Student: A lone tyrosine sits among the strand residues of this site on PhnG, a phosphonate C-P lyase system protein from Eggerthellaceae.

The target is: MNRKERTRILVEGSRKVLSRMACEAEQLYAVAMVREPTEELVMLKVREGAQCSLFYLGEALMTSCAVRIGGAHGYGMVLGEDRKKARDLAIVDAVYAVGGNEILLLAWEEMLEEERQRLAEAEQKRAEALLRTQVDFSTMEV

The starting minibinder is: SDEEQRDFVFKLAQLWFQNAELDIELDKDVVKEALEEAGADPDLIDYVLSNVSDDDDDFFDDALDAVDEYFDQ

In silico complex, binder last:
Amino acid sequence: MNRKERTRILVEGSRKVLSRMACEAEQLYAVAMVREPTEELVMLKVREGAQCSLFYLGEALMTSCAVRIGGAHGYGMVLGEDRKKARDLAIVDAVYAVGGNEILLLAWEEMLEEERQRLAEAEQKRAEALLRTQVDFSTMEV
Amino acid sequence: SDEEQRDFVFKLAQLWFQNAELDIELDKDVVKEALEEAGADPDLIDYVLSNVSDDDDDFFDDALDAVDEYFDQ
């Protein structure tokens, strides 16, 4: 899977999966802190129509971190205040960037695929619950 | 400098997160403005924008790599 999908799974998924991956990485690699976990307000802007100007949407509190493993950098970001999660995301990102440990990365891909499936099943159960509520309204209508 | 390089890469990573998690559609103009706000000179901006494509799924990874390439030279 690509970096975007991996990051989504780790951000939205179980903290246990992310923490385990980060812990395993720290046992195998020397992790150097490049930018300590930091909370900051980040301006959100969206492109406004045909005028091609950016429109101010608002601000989001984000926690962000950067680390280095060997010659590779890893970046972690999370919405809200969560320094450990930002750090763990950065560590996992750096391990993928440095590459080379195919056994570890294959095991991590399997863990990520299982987590993707769990997230998809939870989303499906939520959608099915909404449909049952909608059907109940329809059958109860006079 | 190494600090400047990391600041620019970090700014791009923030945009990438907004696209990935908040579903904000971003393009070359957004990248350009973000780099300008971070204090990037026009040569760096031109280099980054020439190395990405708006219709590429790897748009932001390419932008991150372009910053690193610019400063490695």
């Amino acid at each position: 899977m690509n970096r975007k999908e991996r990051t989504r799974i780790l951000v939205e998924g179980s903290r246990k999966v992310l923490s385990r991956m980060a812990c395993e990485a720290e046992q195998l690699y020397a992790v150097a802190m490049v930018r300590e976990p930091t909370e900051e307000l980040v301006m959100l802007k969206v492109r406004e129509g045909a005028q091609c100007s950016l429109f101010y949407l608002g601000e989001a509190l984000m926690t962000s971190c950067a680390v280095r493993i060997g010659g590779a950098h890893g970046y972690g970001m999370v919405l809200g205040e969560d320094r450990k999660k930002a750090r763990d995301l950065a560590i996992v990102d750096a391990v993928y960037a440095v590459g080379g440990n195919e056994i570890l990365l294959l095991a991590w891909e399997e863990m990520l695929e299982e987590e993707r499936q769990r997230l998809a099943e939870a989303e499906q159960k939520r959608a099915e619950a909404l449909l049952r509520t909608q059907v109940d309204f329809s059958t109860m209508e006079v | 400098s190494d600090e400047e390089q990391r600041d620019f890469v970090f700014k791009l990573a923030q945009l990438w997160f907004q696209n990935a998690e908040l579903d904000i559609e971003l393009d070359k103009d957004v990248v350009k403005e973000a780099l300008e706000e971070a204090g990037a000179d026009p040569d760096l901006i031109d280099y980054v924008l020439s190395n990405v494509s708006d219709d590429d799924d790897d748009f932001f990874d390419d932008a991150l790599d372009a910053v690193d390439e610019y400063f490695d030279q």

Tutor: That is the target's Tyr75. All structures and binding effects here are computed, not measured. Substitutions are in the binder, and the residues they contact are the target's. Each mutant is compared with the incumbent, the best design so far.

Student: Trp16, in the binder's first helix, rests on Lys4 and Thr7. Glu33, in its second, pairs with Lys45 and touches Leu54. Would W16Q with E33I hurt binding?

Tutor: Yes, it's predicted to hurt, and no reliable pose emerges. Losing either the ring or the salt bridge could be responsible.

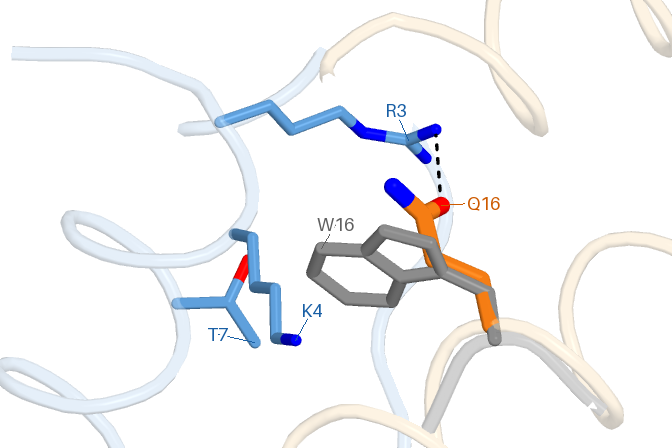
W16Q near the target's Arg3, Lys4 and Thr7, with the old side chain gray, the new orange and target residues blue. In every panel, a dashed line is a polar contact in that particular model; the text counts only contacts that most of the models share.

Student: Glu21 touches Arg8 and Val11, near the like-charged Glu12; loop residue Leu26 has no lasting contact. With E21G and L26F, which way does binding move?

Tutor: Downward, most likely, with the placement uncertain. Glycine may loosen the first helix, though Phe26 could contribute.

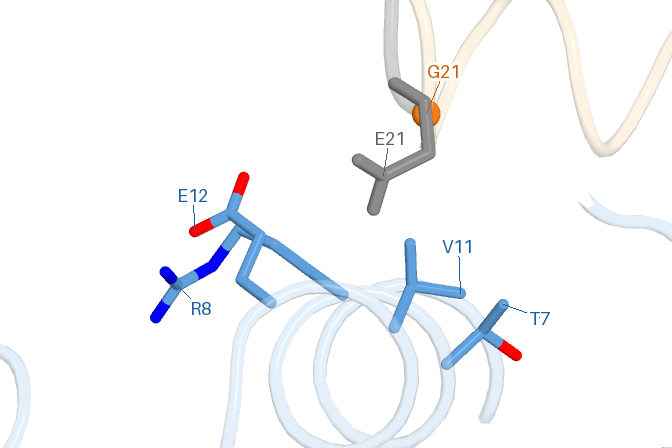
E21G near the target's Arg8, Val11 and Glu12.

Student: Asp61, in the fourth helix, grazes Arg3. Describe D61E with E21R.

Tutor: Decline, as predicted. No dependable pose results, but the target's Arg8 might repel another arginine.

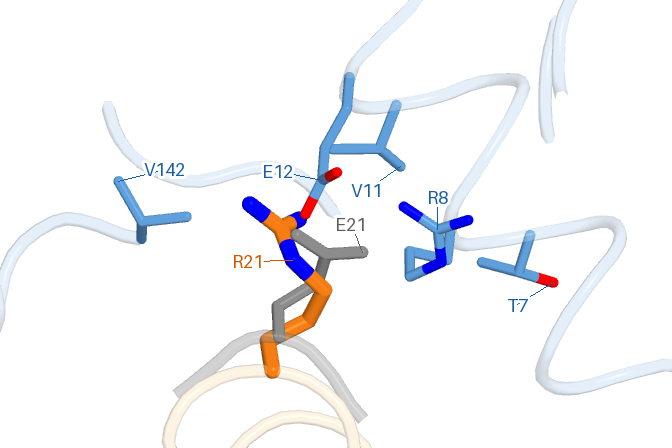
E21R near the target's Arg8, Val11 and Glu12.

Student: Phe17 lies against Met62, Met77 and Val78. Does F17Q improve affinity?

Tutor: No, predicted affinity drops, and the binder finds no convincing position. This greasy patch probably needs more nonpolar surface than glutamine offers.

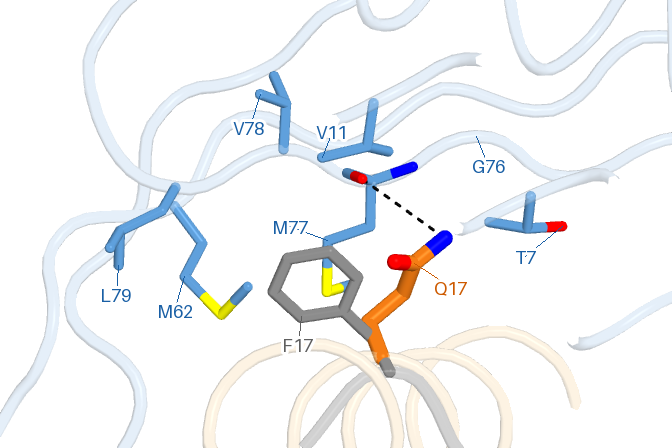
F17Q near the target's Met62, Met77 and Val78.

Student: Ala20 touches Lys4. Is binding preserved with A20Q and E33V, which removes the Lys45 pairing?

Tutor: No, it's predicted to fall, without a trustworthy pose. Both mutants lacking the acid at 33 suffer, but each carries another substitution.

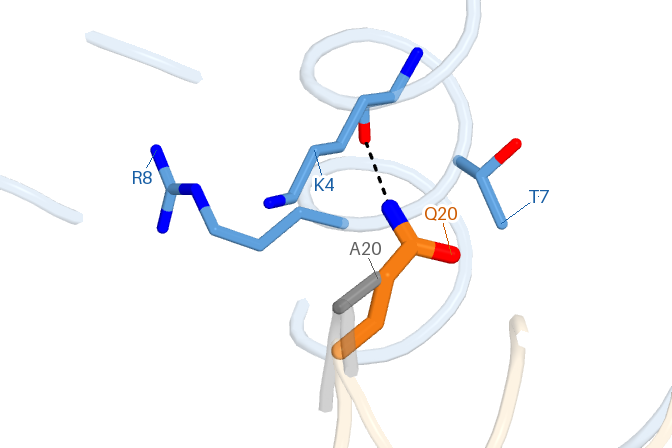
A20Q near the target's Lys4, Thr7 and Arg8.

Student: Glu37 also pairs with Lys45. Would E37D hurt, together with F17Y on the methionine patch?

Tutor: No, likely no real effect. Tyr17 meets Thr7, Met62, Gly76 and Met77, while Asp37 hardly reaches Lys45. An aromatic ring seems sufficient, and that salt bridge dispensable.

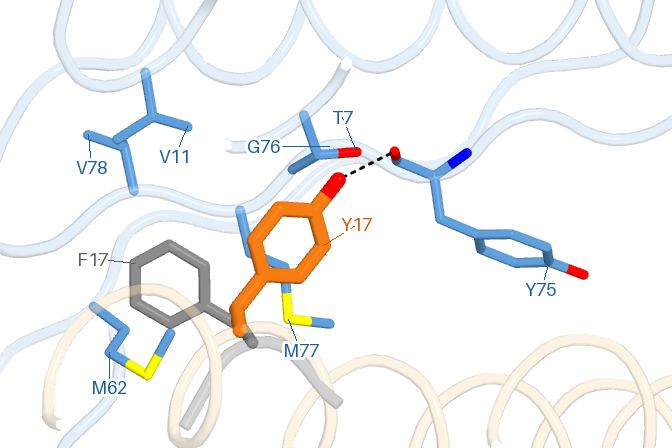
F17Y near the target's Thr7, Met62 and Met77.

Student: If the incumbent acquires only E21Q, removing the charge beside the target's Arg8 and Glu12, where does binding go?

Tutor: Probably nowhere. Gln21 keeps Val11 but leaves Arg8, and the binder's Asp29 loses its salt bridge to Arg47. Neutralizing this position apparently achieves little alone.

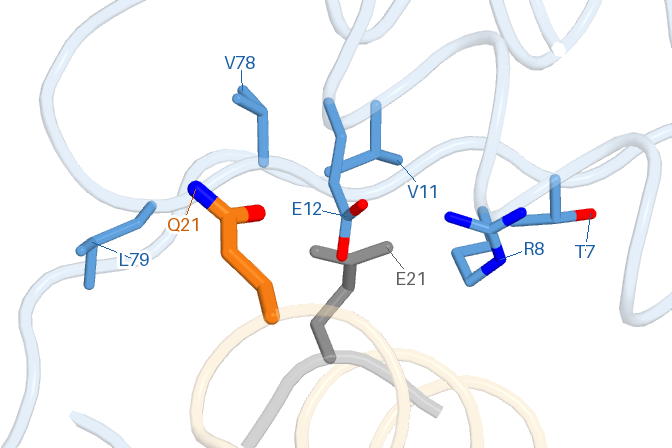
E21Q near the target's Arg8, Val11 and Glu12.

Student: Arg6 skims Val34 and His73, as Asp61 does Arg3. What is the effect of R6E with D61E?

Tutor: None, by prediction. Glu6 hydrogen-bonds to His73 and Glu61 leans on Arg3. This tolerance suggests Arg21 caused the earlier decline.

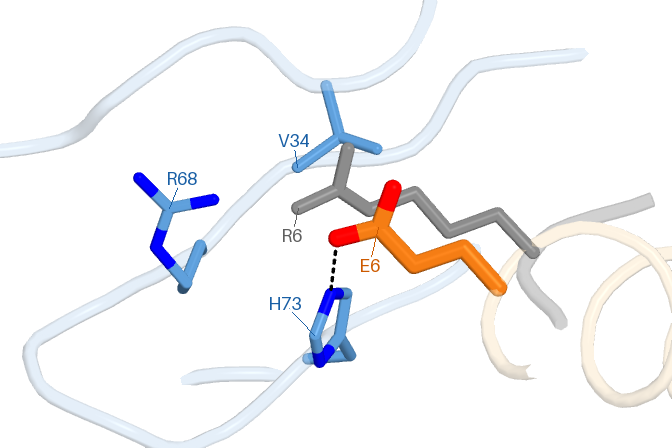
R6E near the target's Val34 and His73.

Student: Does affinity improve if E21Q comes with A20L, replacing the methyl against Lys4?

Tutor: Yes, predicted affinity improves greatly, making this the incumbent. Leu20 spans Lys4, Thr7 and Arg8. Gln21 touches Val11 and Leu79 and hydrogen-bonds to the backbone of Met77 and Leu79. Since E21Q alone is neutral, leucine probably makes the difference, perhaps by seating the helix so glutamine reaches the strand.

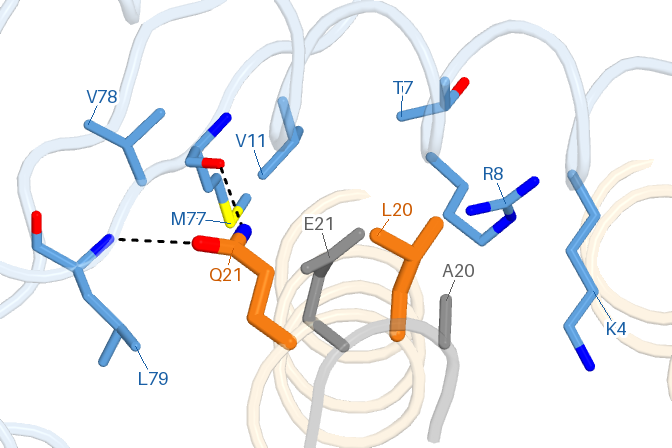
A20L and E21Q near the target's Lys4, Thr7, Arg8, Met77 and Leu79.

Student: Leu22 now contacts Leu44 and Leu79, and Asp29 pairs with Arg47. Is binding preserved with L22E and D29N?

Tutor: No, it's sharply reduced in the prediction. Glu22 keeps only Leu79, Asn29 disengages, and the binder's Glu33 loses Lys45. Charge among leucines and broken salt bridges could both be costly.

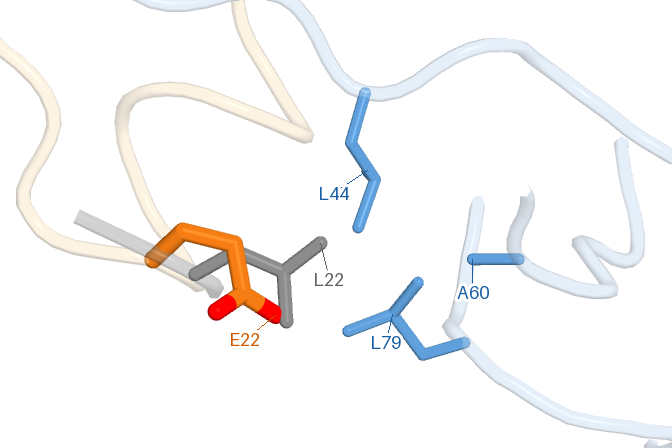
L22E near the target's Leu44 and Leu79.

Student: Gln18 touches Leu44, and Gln21 holds those backbone hydrogen bonds. Would Q18I with Q21P hurt?

Tutor: Yes, it's predicted to hurt badly. Ile18 reaches Val42, Leu44 and Met62, but Pro21 retains only a contact with Leu79. Proline cannot donate hydrogen bonds and may distort the helix, plausibly outweighing the added packing.

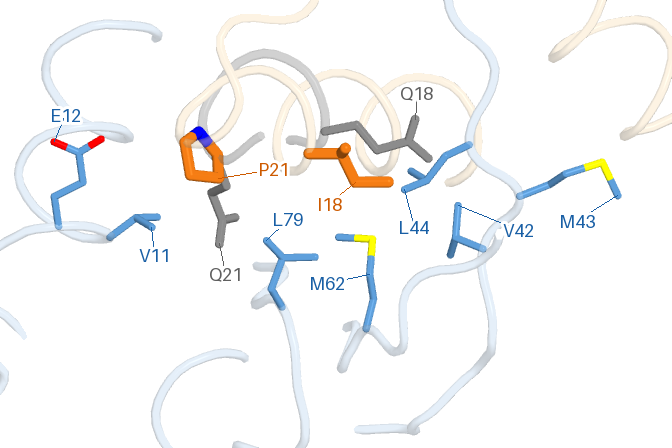
Q18I and Q21P near the target's Val11, Val42, Leu44 and Leu79.

Student: Val9 rests on Tyr75. Which way does V9K move binding?

Tutor: Upward, most likely, and it becomes the incumbent. Lys9 only brushes His73 and Tyr75, while the binder's Phe10 gains Ala66 and its Arg6 loses contacts. These shifts don't clearly explain the gain.

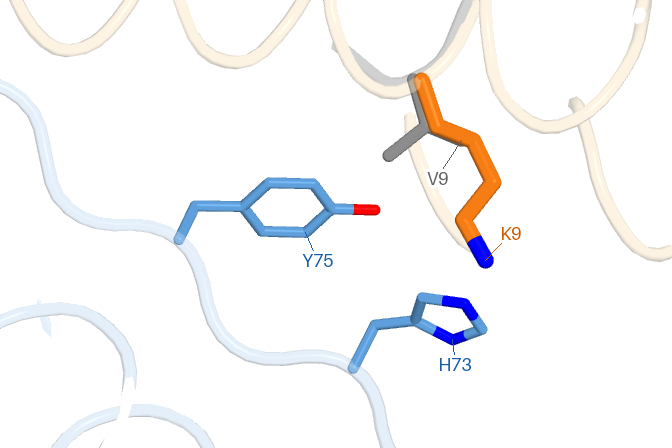
V9K near the target's His73 and Tyr75.

Student: Phe10 covers Arg35, Ser64, Ala66 and Met77; Leu22 still meets both leucines. A verdict on F10H with L22P?

Tutor: Decline, and a steep one is predicted. His10 keeps Arg35 and hydrogen-bonds to Glu40, but Pro22 detaches and the binder's Leu20 and Gln21 lose contacts. Lost nonpolar packing and a disturbed helix are both plausible causes.

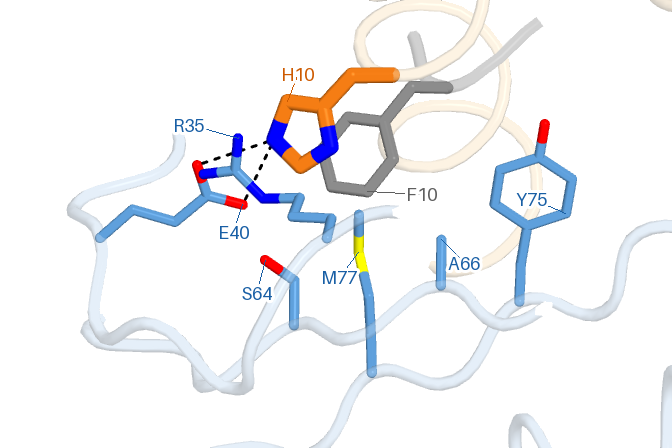
F10H near the target's Arg35, Glu40, Ala66 and Met77.

Student: Ala13 touches Tyr75, and Val30 touches Val46. Does A13S with V30L improve affinity?

Tutor: No, computed affinity drops heavily. Ser13 stays on Tyr75, Leu30 shifts to Lys45 and Leu54, and the binder's Phe60 loses Arg3 and Tyr75. Perhaps the hydroxyl or the larger leucine upsets a snug fit.

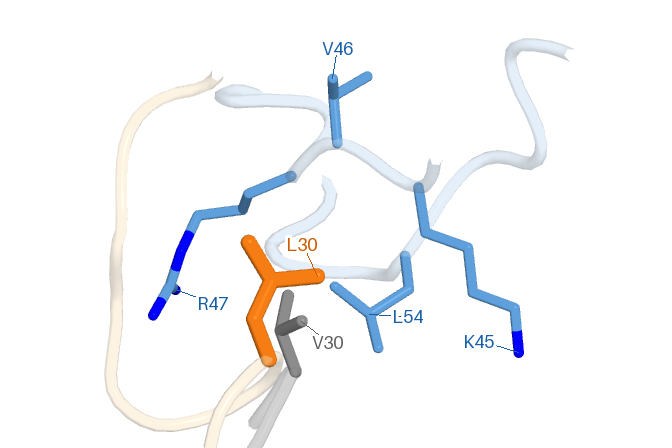
V30L near the target's Lys45, Val46 and Leu54.

Student: In the incumbent, Phe60 lies on Arg3 and Tyr75, and Asp61 pairs with Arg3. Is binding preserved with F60A and D61N?

Tutor: No, a large loss is expected. Ala60 makes no lasting contact, and Asn61 trades the salt bridge for a hydrogen bond. The fourth helix seems to matter, through its ring, its charge or both.

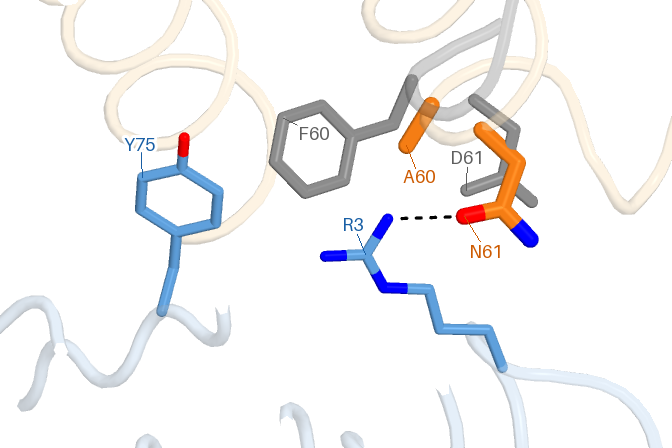
F60A and D61N near the target's Arg3 and Tyr75.

Student: Arg6 hardly touches Val34 and His73, while Glu33 holds Lys45 and Leu54. Would R6F with E33D hurt?

Tutor: No, it should help, actually, and it becomes the incumbent. Phe6 spreads over Val34, Arg35, Ala66, His73 and Tyr75, while Asp33 keeps both partners. The ring's new packing is the likelier cause, though neither substitution appears alone.

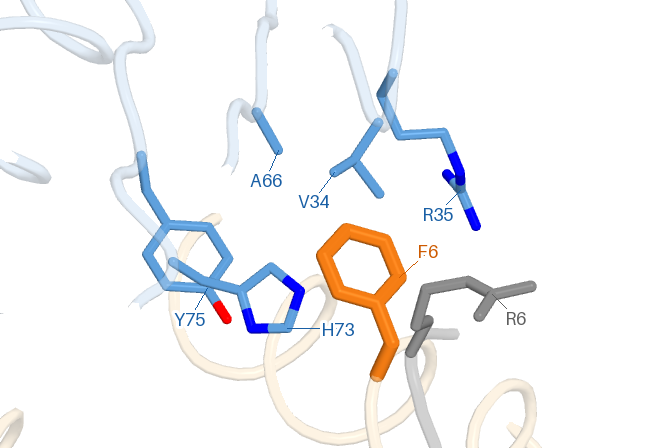
R6F near the target's Val34, Arg35, Ala66, His73 and Tyr75.

Student: Which design is best overall?

Tutor: That one, carrying R6F, V9K, A20L, E21Q and E33D. It is predicted to bind far better than the start, with a confidently modelled interface.

Its sequence is: SDEEQFDFKFKLAQLWFQNLQLDIELDKDVVKDALEEAGADPDLIDYVLSNVSDDDDDFFDDALDAVDEYFDQ

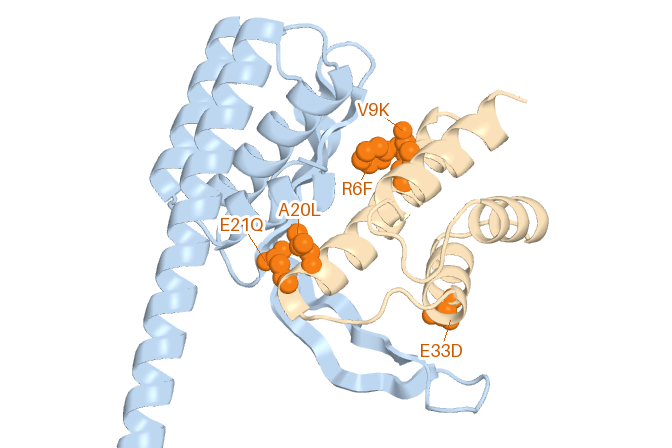
The final complex, with the target pale blue, the binder pale orange and side chains that differ from the start as orange spheres.

Student: What does this target want from a binder?

Tutor: The predictions favor aromatic rings at binder positions 6, 10, 17 and 60, around the target's Tyr75 and Met77. They favor Trp16 and Leu20 against the target's helix near Thr7, Gln21 bonding to the strand backbone, and Leu22 on the two leucines. Binder acids at 7, 29, 33 and 61 meet Arg35, Arg47, Lys45 and Arg3, respectively. Lysine is preferred to valine at 9, for unclear reasons.

They disfavor glutamine at 17. With less certainty, because those substitutions come in pairs, they also disfavor proline at 21 or 22, glycine or arginine at 21, disturbing Ala13 and Val30, and stripping away the interface's nonpolar side chains or the acids at 29, 33 and 61.